# Design review: a minibinder for phosphatidylethanolamine-binding protein

Target sequence: MKITSSAFLHNQEIPSKYTCDGKNINPPLEFWDIPKNTKTLALIVDDPDAPSKTWVHWVVYNIDPSEKNIPENTIPKGAVLGMTDFGKAGYGGPCPPNGVHRYFFKLYALDKELDSLENATKEGLEEITKKHILGQAELIGIYKRK

Starting binder sequence: NKEIEKVIKDYEKEQKELVKKYNNVLKNAKKMSPKEFKKQAGTVMGQMMEAQARADAKLRELL

Folding the sequences together gives this model.
Amino acid sequence: MKITSSAFLHNQEIPSKYTCDGKNINPPLEFWDIPKNTKTLALIVDDPDAPSKTWVHWVVYNIDPSEKNIPENTIPKGAVLGMTDFGKAGYGGPCPPNGVHRYFFKLYALDKELDSLENATKEGLEEITKKHILGQAELIGIYKRK
Amino acid sequence: NKEIEKVIKDYEKEQKELVKKYNNVLKNAKKMSPKEFKKQAGTVMGQMMEAQARADAKLRELL
């Protein structure tokens, strides 16, 4: 199981287009080798280099596993957005206040479809999915303000 | 616990105000120089992260 982007390589810089310094839209993502028994995918994007606590940038769940990618600036049909640390659903791009931060695009293959939860958080999703993970992968991008 | 609830409510109120400020900076990016935009966006993002860190620290003290 693997997640890639056509916009940046693993451990390389995220183009400013996908950050607060540009259009602030999600980058394109590609999914590979998804387990056969997968019912849905979940995607969590977060920054562990934020002071004290991880900052959540994007939460997406109930992604159809037949979807091989997420195009830039796109919500997959049928997928549900969860709450970010920006206090709203939807992608918030990298905007590190100082220094270089790492942004983890974490993909989870799940053996079930989740009920739509009002304002689902990363922590809430992790709790209800922890026994349902068939596979996981991550893509890491880095960013420093331009 | 009422002390925990107060910490959460105070954080949510502060963060809601900072998120509004952040979104306003993003909305007005074309009305300022790139240097001024970079400074303002980074400052507000830092304030949002600091607000979260303060709330987390207070909750840990109560546990």

All structures and outcomes here are computational predictions, and none has been measured experimentally.

## 1. F37Y+K38I

On binder helix 2, F37 rests against target C20. K38 lies along target R145 and K146, hydrogen bonding to the first through its own backbone and to the backbone of the second. F37Y+K38I ranks worse, so the starting design remains the parent sequence. The variant has no reliable pose, and the two changes cannot be judged separately from this result.

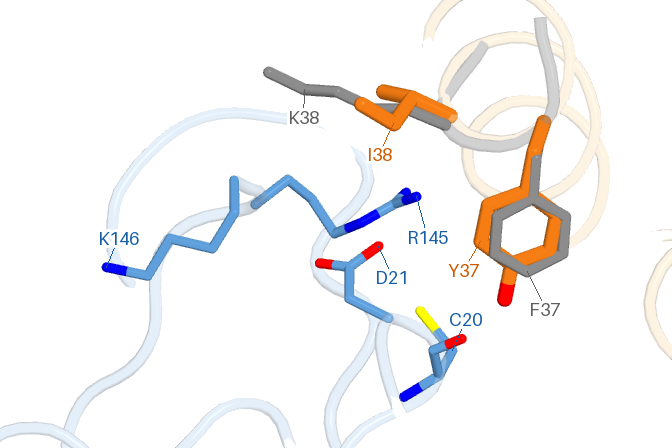
F37Y+K38I laid onto the parent pose, with old side chains in gray, new ones in orange, and target C20, D21, R145 and K146 in blue. These views use one predicted model apiece and draw its polar contacts as dashes; the text goes by what most predictions agree on, which may be fewer bonds.

## 2. M49L

Binder M49, on helix 2, sits among target A50, P51, W55 and P97. M49L is computed to be strongly unfavorable and is dropped. The model cannot place this variant with confidence. Leucine is also hydrophobic, which suggests that the site needs the reach and flexibility of an unbranched side chain.

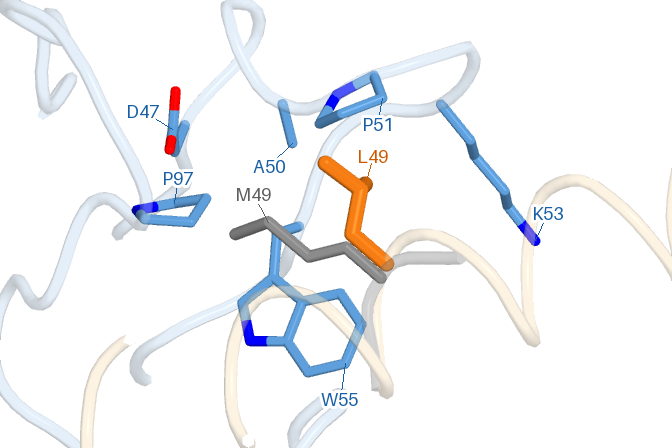
M49L overlaid on the parent pose, near target A50, P51, W55 and P97.

## 3. K38L+M48V

This variant replaces two helix 2 residues: K38, which contacts target R145 and K146, and M48, which lies against target W55 and F86. It ranks far worse, and the parent sequence stands. No dependable pose emerges. Valine may be too short to reach the aromatic pair, and leucine lacks lysine's polar tip, but neither change is isolated.

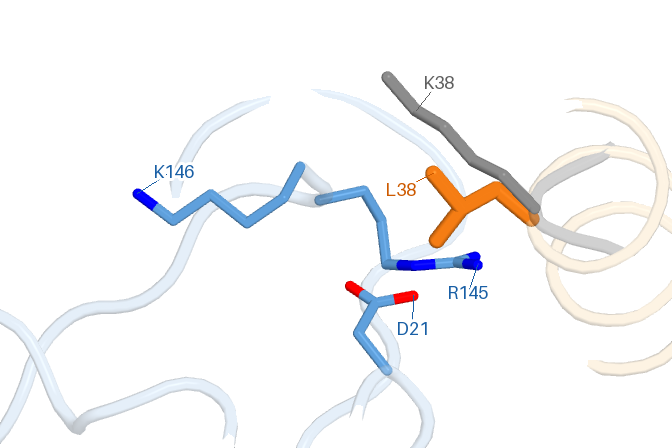
K38L placed on the parent pose, beside target D21, R145 and K146.

## 4. L26M+M48Q

Binder L26, on helix 1, only grazes target C20 and N24, while M48 covers target W55 and F86. The predicted effect of L26M+M48Q is strongly negative, and neither change is kept. The binding geometry is uncertain. A polar amide may suit the aromatic surface poorly, although L26M could contribute too.

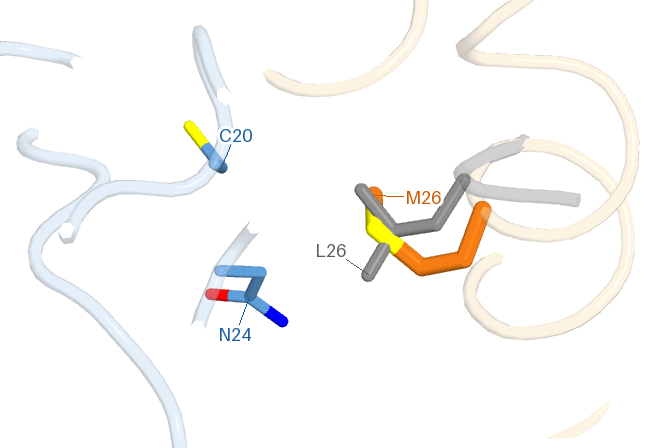
L26M superimposed on the parent pose, with target C20 and N24.

## 5. F37Y

F37Y adds a hydroxyl to the binder ring that rests on target C20. The variant ranks far better and becomes the parent sequence. Y37 keeps the packing and hydrogen bonds to the C20 backbone, while binder N23 gains a hydrogen bond to target K88. The hydroxyl probably anchors a ring that already fits. Variant 1 differs from this one only by K38I, which identifies that change as its liability.

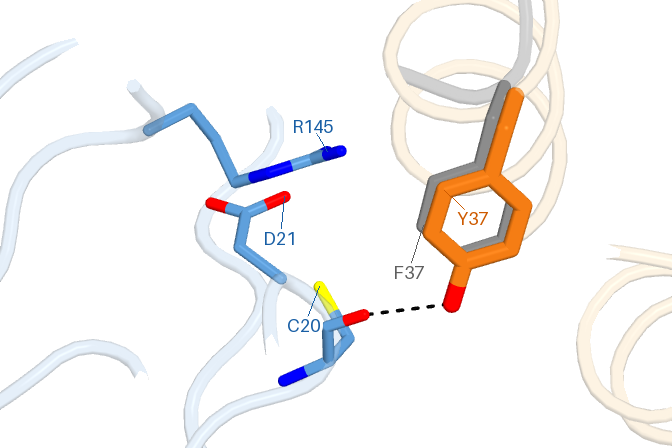
F37Y with target C20, D21 and R145.

## 6. Q15R+D56Y

On binder helix 1, Q15 brushes target W55 and D85. On helix 2, D56 hydrogen bonds to target S52 and leans on target K53. Q15R+D56Y is computed to be highly unfavorable and is discarded. Without a trustworthy pose, losing the small acidic partner of S52 is one plausible cause, and crowding by either larger side chain is another.

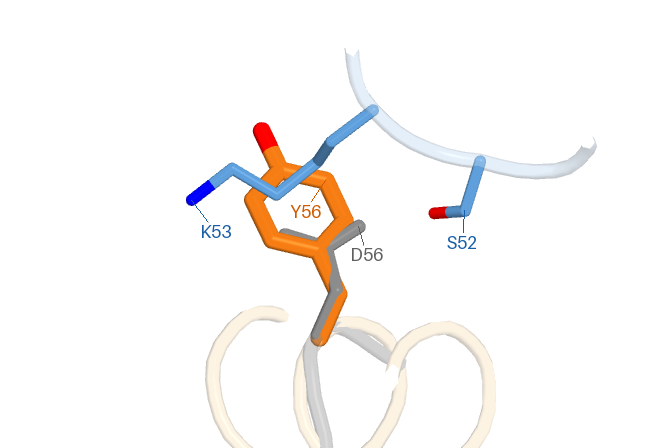
D56Y laid onto the parent pose, next to target S52 and K53.

## 7. L26I+K38R

Binder L26 now makes only a faint contact with target N24, and K38 still engages target R145 and K146. With L26I+K38R the design ranks far worse, so the parent sequence is retained. I26 stays marginal, near target C20 and N24. R38 keeps the backbone hydrogen bond to R145 but loses the packing and the K146 bond, and binder N23 loses its bond to target K88. These losses suggest that arginine fits poorly despite conserving the charge, though L26I may share the cost.

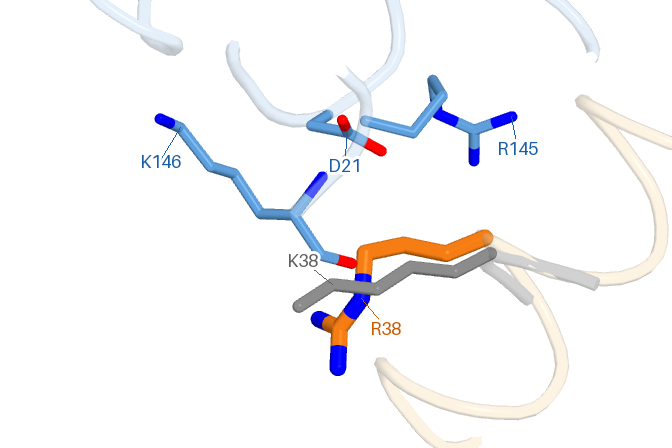
K38R beside target D21, R145 and K146.

## 8. V19L+M48V

Binder V19, on helix 1, meets target F86, and M48 meets both F86 and W55. V19L+M48V has a large negative predicted effect and is not carried forward. Its placement on the target is unresolved. M48V is shared with variant 3, which casts suspicion on the short, branched valine without isolating it.

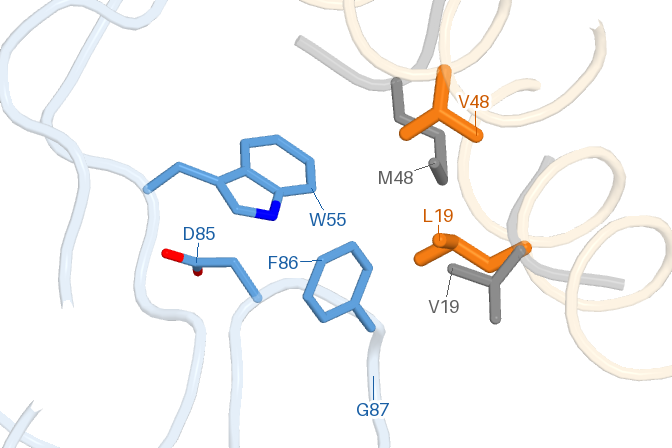
V19L+M48V with target W55, D85, F86 and G87.

## 9. Y37F+Q52A

Y37F removes the binder hydroxyl near target C20. Q52A trims a helix 2 residue that contacts target K53 and W55 and hydrogen bonds to target D85. The pair ranks far worse, leaving the parent sequence in place. No reliable complex is modeled. Reversing the gain of variant 5 could explain the drop by itself, so the cost of Q52A is unknown.

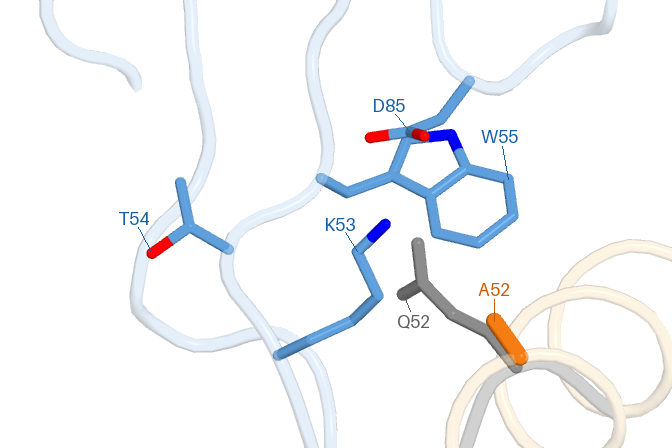
Q52A among target K53, T54, W55 and D85.

## 10. V19R+A41L

Binder V19 sits against target F86, while A41, on helix 2, scarcely reaches target C95 and R145. V19R+A41L is computed to be favorable, and both changes join Y37 in the parent sequence.

The pose shifts, with R19 against target G87 and L41 against target C20 and N24. Binder Y22 and L26 gain contact with target K88, and K38 with target D21. In exchange, Y22 leaves target C95, and the hydrogen bonds from binder N23 to K88 and from binder Y37 to C20 disappear. Leucine may fill space that alanine leaves empty, but the credit belongs to the pair.

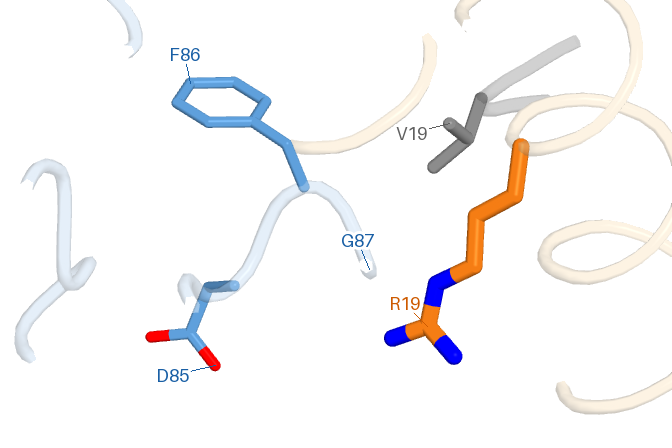
V19R near target D85, F86 and G87.

## 11. R19E+M48Y

R19E reverses the binder's charge beside target G87, and M48Y puts a ring where methionine meets target W55 and F86. The predicted effect is strongly negative, and both are set aside. The model finds no convincing pose. Glutamate might be repelled by nearby target D85, or tyrosine might crowd the aromatic pair.

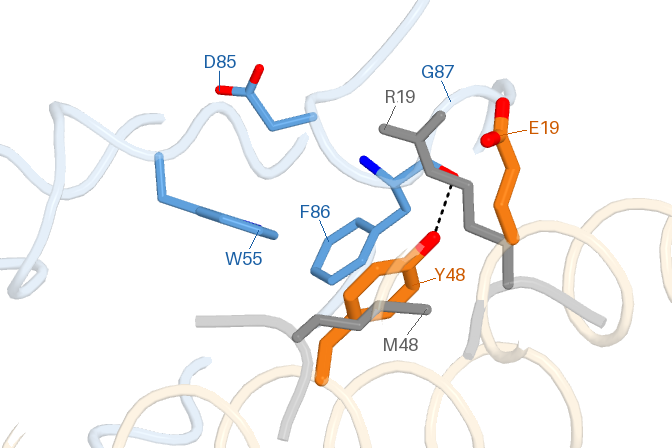
R19E+M48Y with target W55, D85, F86 and G87.

## 12. K38R

In the shifted pose, binder K38 lies against target D21. On its own, K38R ranks far worse, so lysine stays. R38 contacts target D21 and G22 and hydrogen bonds to the D21 backbone. These added contacts do not explain the result, but positive charge alone is evidently insufficient here.

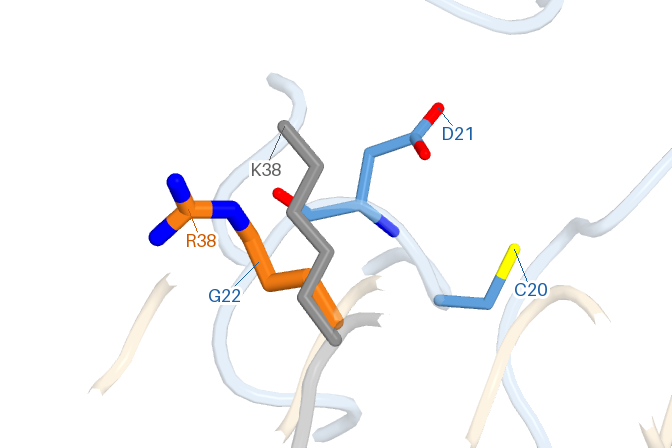
K38R alongside target C20, D21 and G22.

## 13. D56S

Binder D56 rests on target S52 and hydrogen bonds to it. Shortening it to serine is computed to be very unfavorable, and the parent sequence keeps aspartate. S56 loses the bond and hardly reaches S52. The carboxylate's reach and ability to accept a hydrogen bond probably matter, a reading that also fits variant 6.

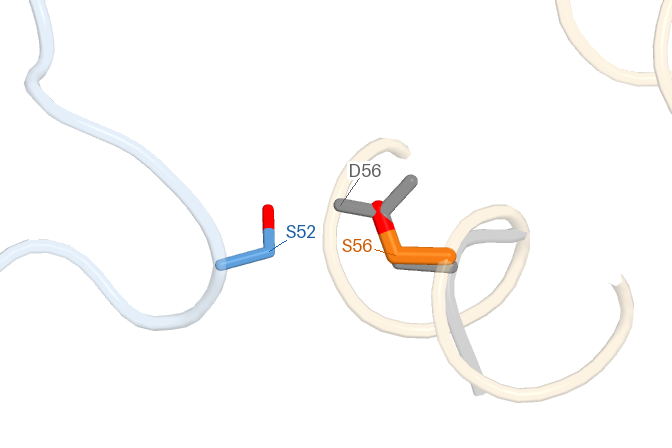
D56S opposite target S52.

## 14. L41F

Binder L41 nestles against target C20 and N24. L41F ranks far worse and is rejected. The variant cannot be positioned reliably. A rigid ring is probably too bulky for a space that accommodates leucine and, in the earlier pose, alanine.

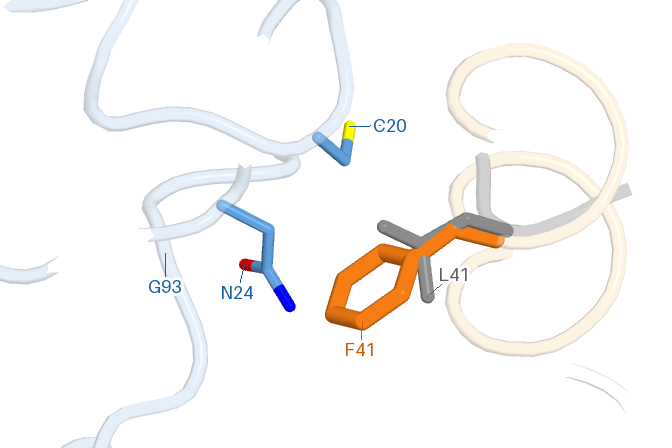
L41F overlaid on the parent pose, with target C20, N24 and G93.

## 15. K39E

Binder K39, on helix 2, has no persistent contact with the target, and K39E reverses its charge. The predicted effect is positive, and E39 enters the parent sequence. It makes no steady contact either, so direct interactions do not account for the gain. Longer-range electrostatics or a better charge balance in this lysine-rich stretch of the binder are possibilities.

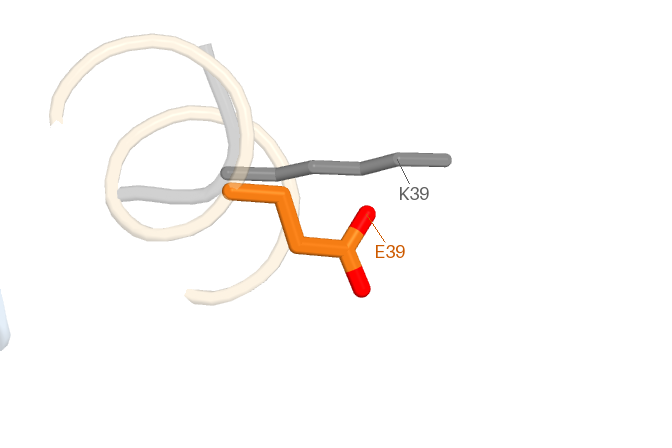
K39E, with no target residue close enough to be drawn.

## 16. Y37F+M49P

Binder Y37 now only skims target G22, K23 and N24, whereas M49 is seated against target W55, C95 and P97. Y37F+M49P ranks far worse and is not adopted. There is no dependable pose to inspect. Proline is the likelier cause, since it removes a long packing side chain and tends to disrupt helices, but Y37F may add to the loss.

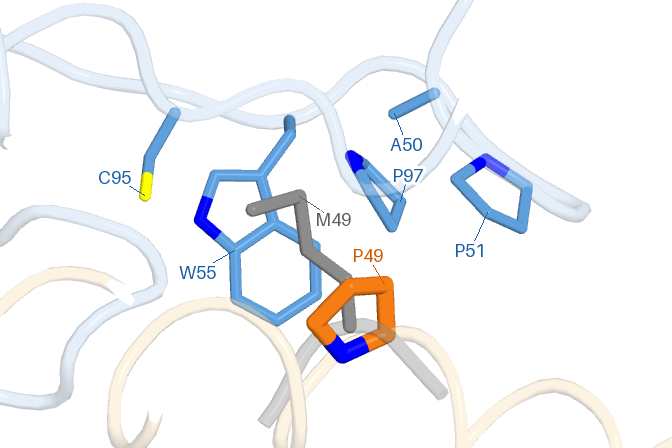
M49P placed on the parent pose, near target W55, C95 and P97.

## 17. N23K+Y37T

Both binder positions make light contacts: N23, on helix 1, with target K88, and Y37 with target G22, K23 and N24. N23K+Y37T is computed to be strongly unfavorable, and the parent sequence is unchanged. The pose is uncertain. The new lysine may repel K88, or threonine may lack the bulk and helix compatibility needed at position 37.

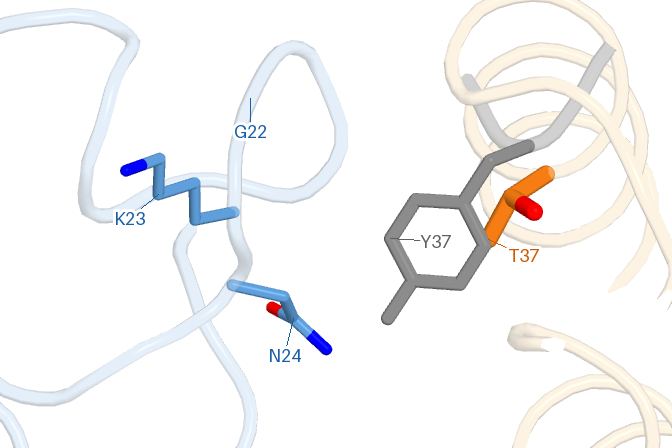
Y37T beside target G22, K23 and N24.

## 18. M48Y

Binder M48 spans target W55 and F86, and here M48Y is the only change. Its predicted effect is large and negative, so methionine is retained. No reliable pose results, and M48Y alone could account for variant 11. Taken with the valine and glutamine variants, this suggests a need for a long, flexible, nonpolar side chain.

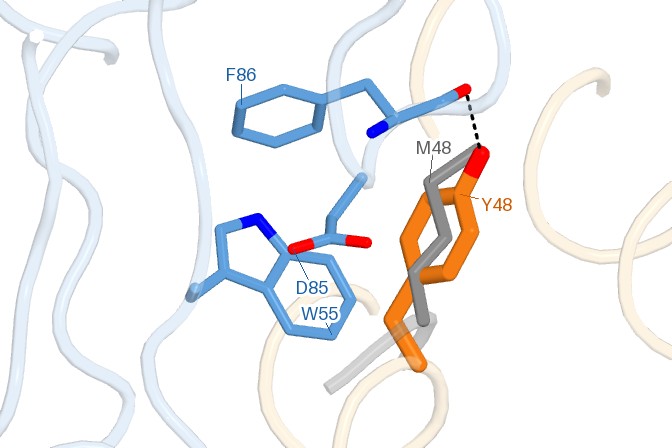
M48Y with target W55, D85 and F86.

## The final design and what the target favors

The best design is variant 15, which carries V19R+F37Y+K39E+A41L. It ranks far better than the start, and its interface is predicted with confidence.

Final binder sequence: NKEIEKVIKDYEKEQKELRKKYNNVLKNAKKMSPKEYKEQLGTVMGQMMEAQARADAKLRELL

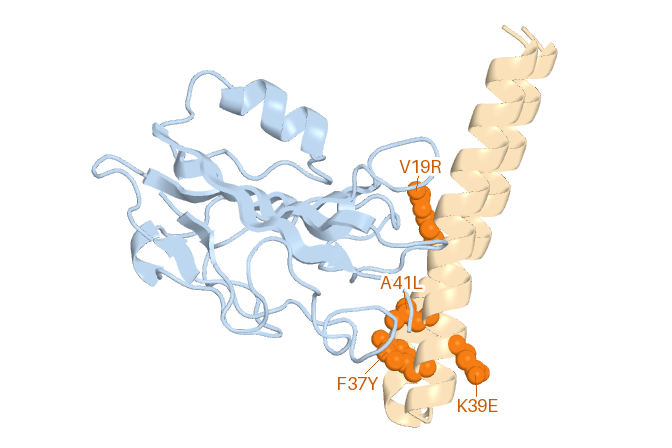
The final complex, with the target in pale blue, the binder in pale orange, and side chains that differ from the start as orange spheres.

The predictions favor a flexible hydrophobic center on binder helix 2. M45 contacts target F86, G92 and C95, M48 covers W55 and F86, and M49 meets W55, C95 and P97. Methionine is preferred over every alternative tried at 48 and 49, while M45 is never varied. Beside them, a medium aliphatic side chain, L41, suits target C20 and N24, although its benefit is seen only together with R19.

Around that center, the models favor specific polar residues on the binder: lysine at 38, against target D21 and bonded to the K146 backbone, and aspartate at 56, bonded to target S52. Binder Q52 lies on target K53 and W55. Helix 1 adds R19 against target G87, Y22 against F86 and K88, and L26 against K88. Binder Y37 and E39 are also favored, despite little or no contact in the final pose.

The single changes to avoid, by these predictions, are the rings of L41F and M48Y, the branching of M49L and K38I, the shortening of D56S, and K38R. Valine or glutamine at 48 and proline at 49 are suspect on the evidence of paired changes. Preserving charge or hydrophobicity is not enough in these models, as the target also appears to select for side-chain length and shape.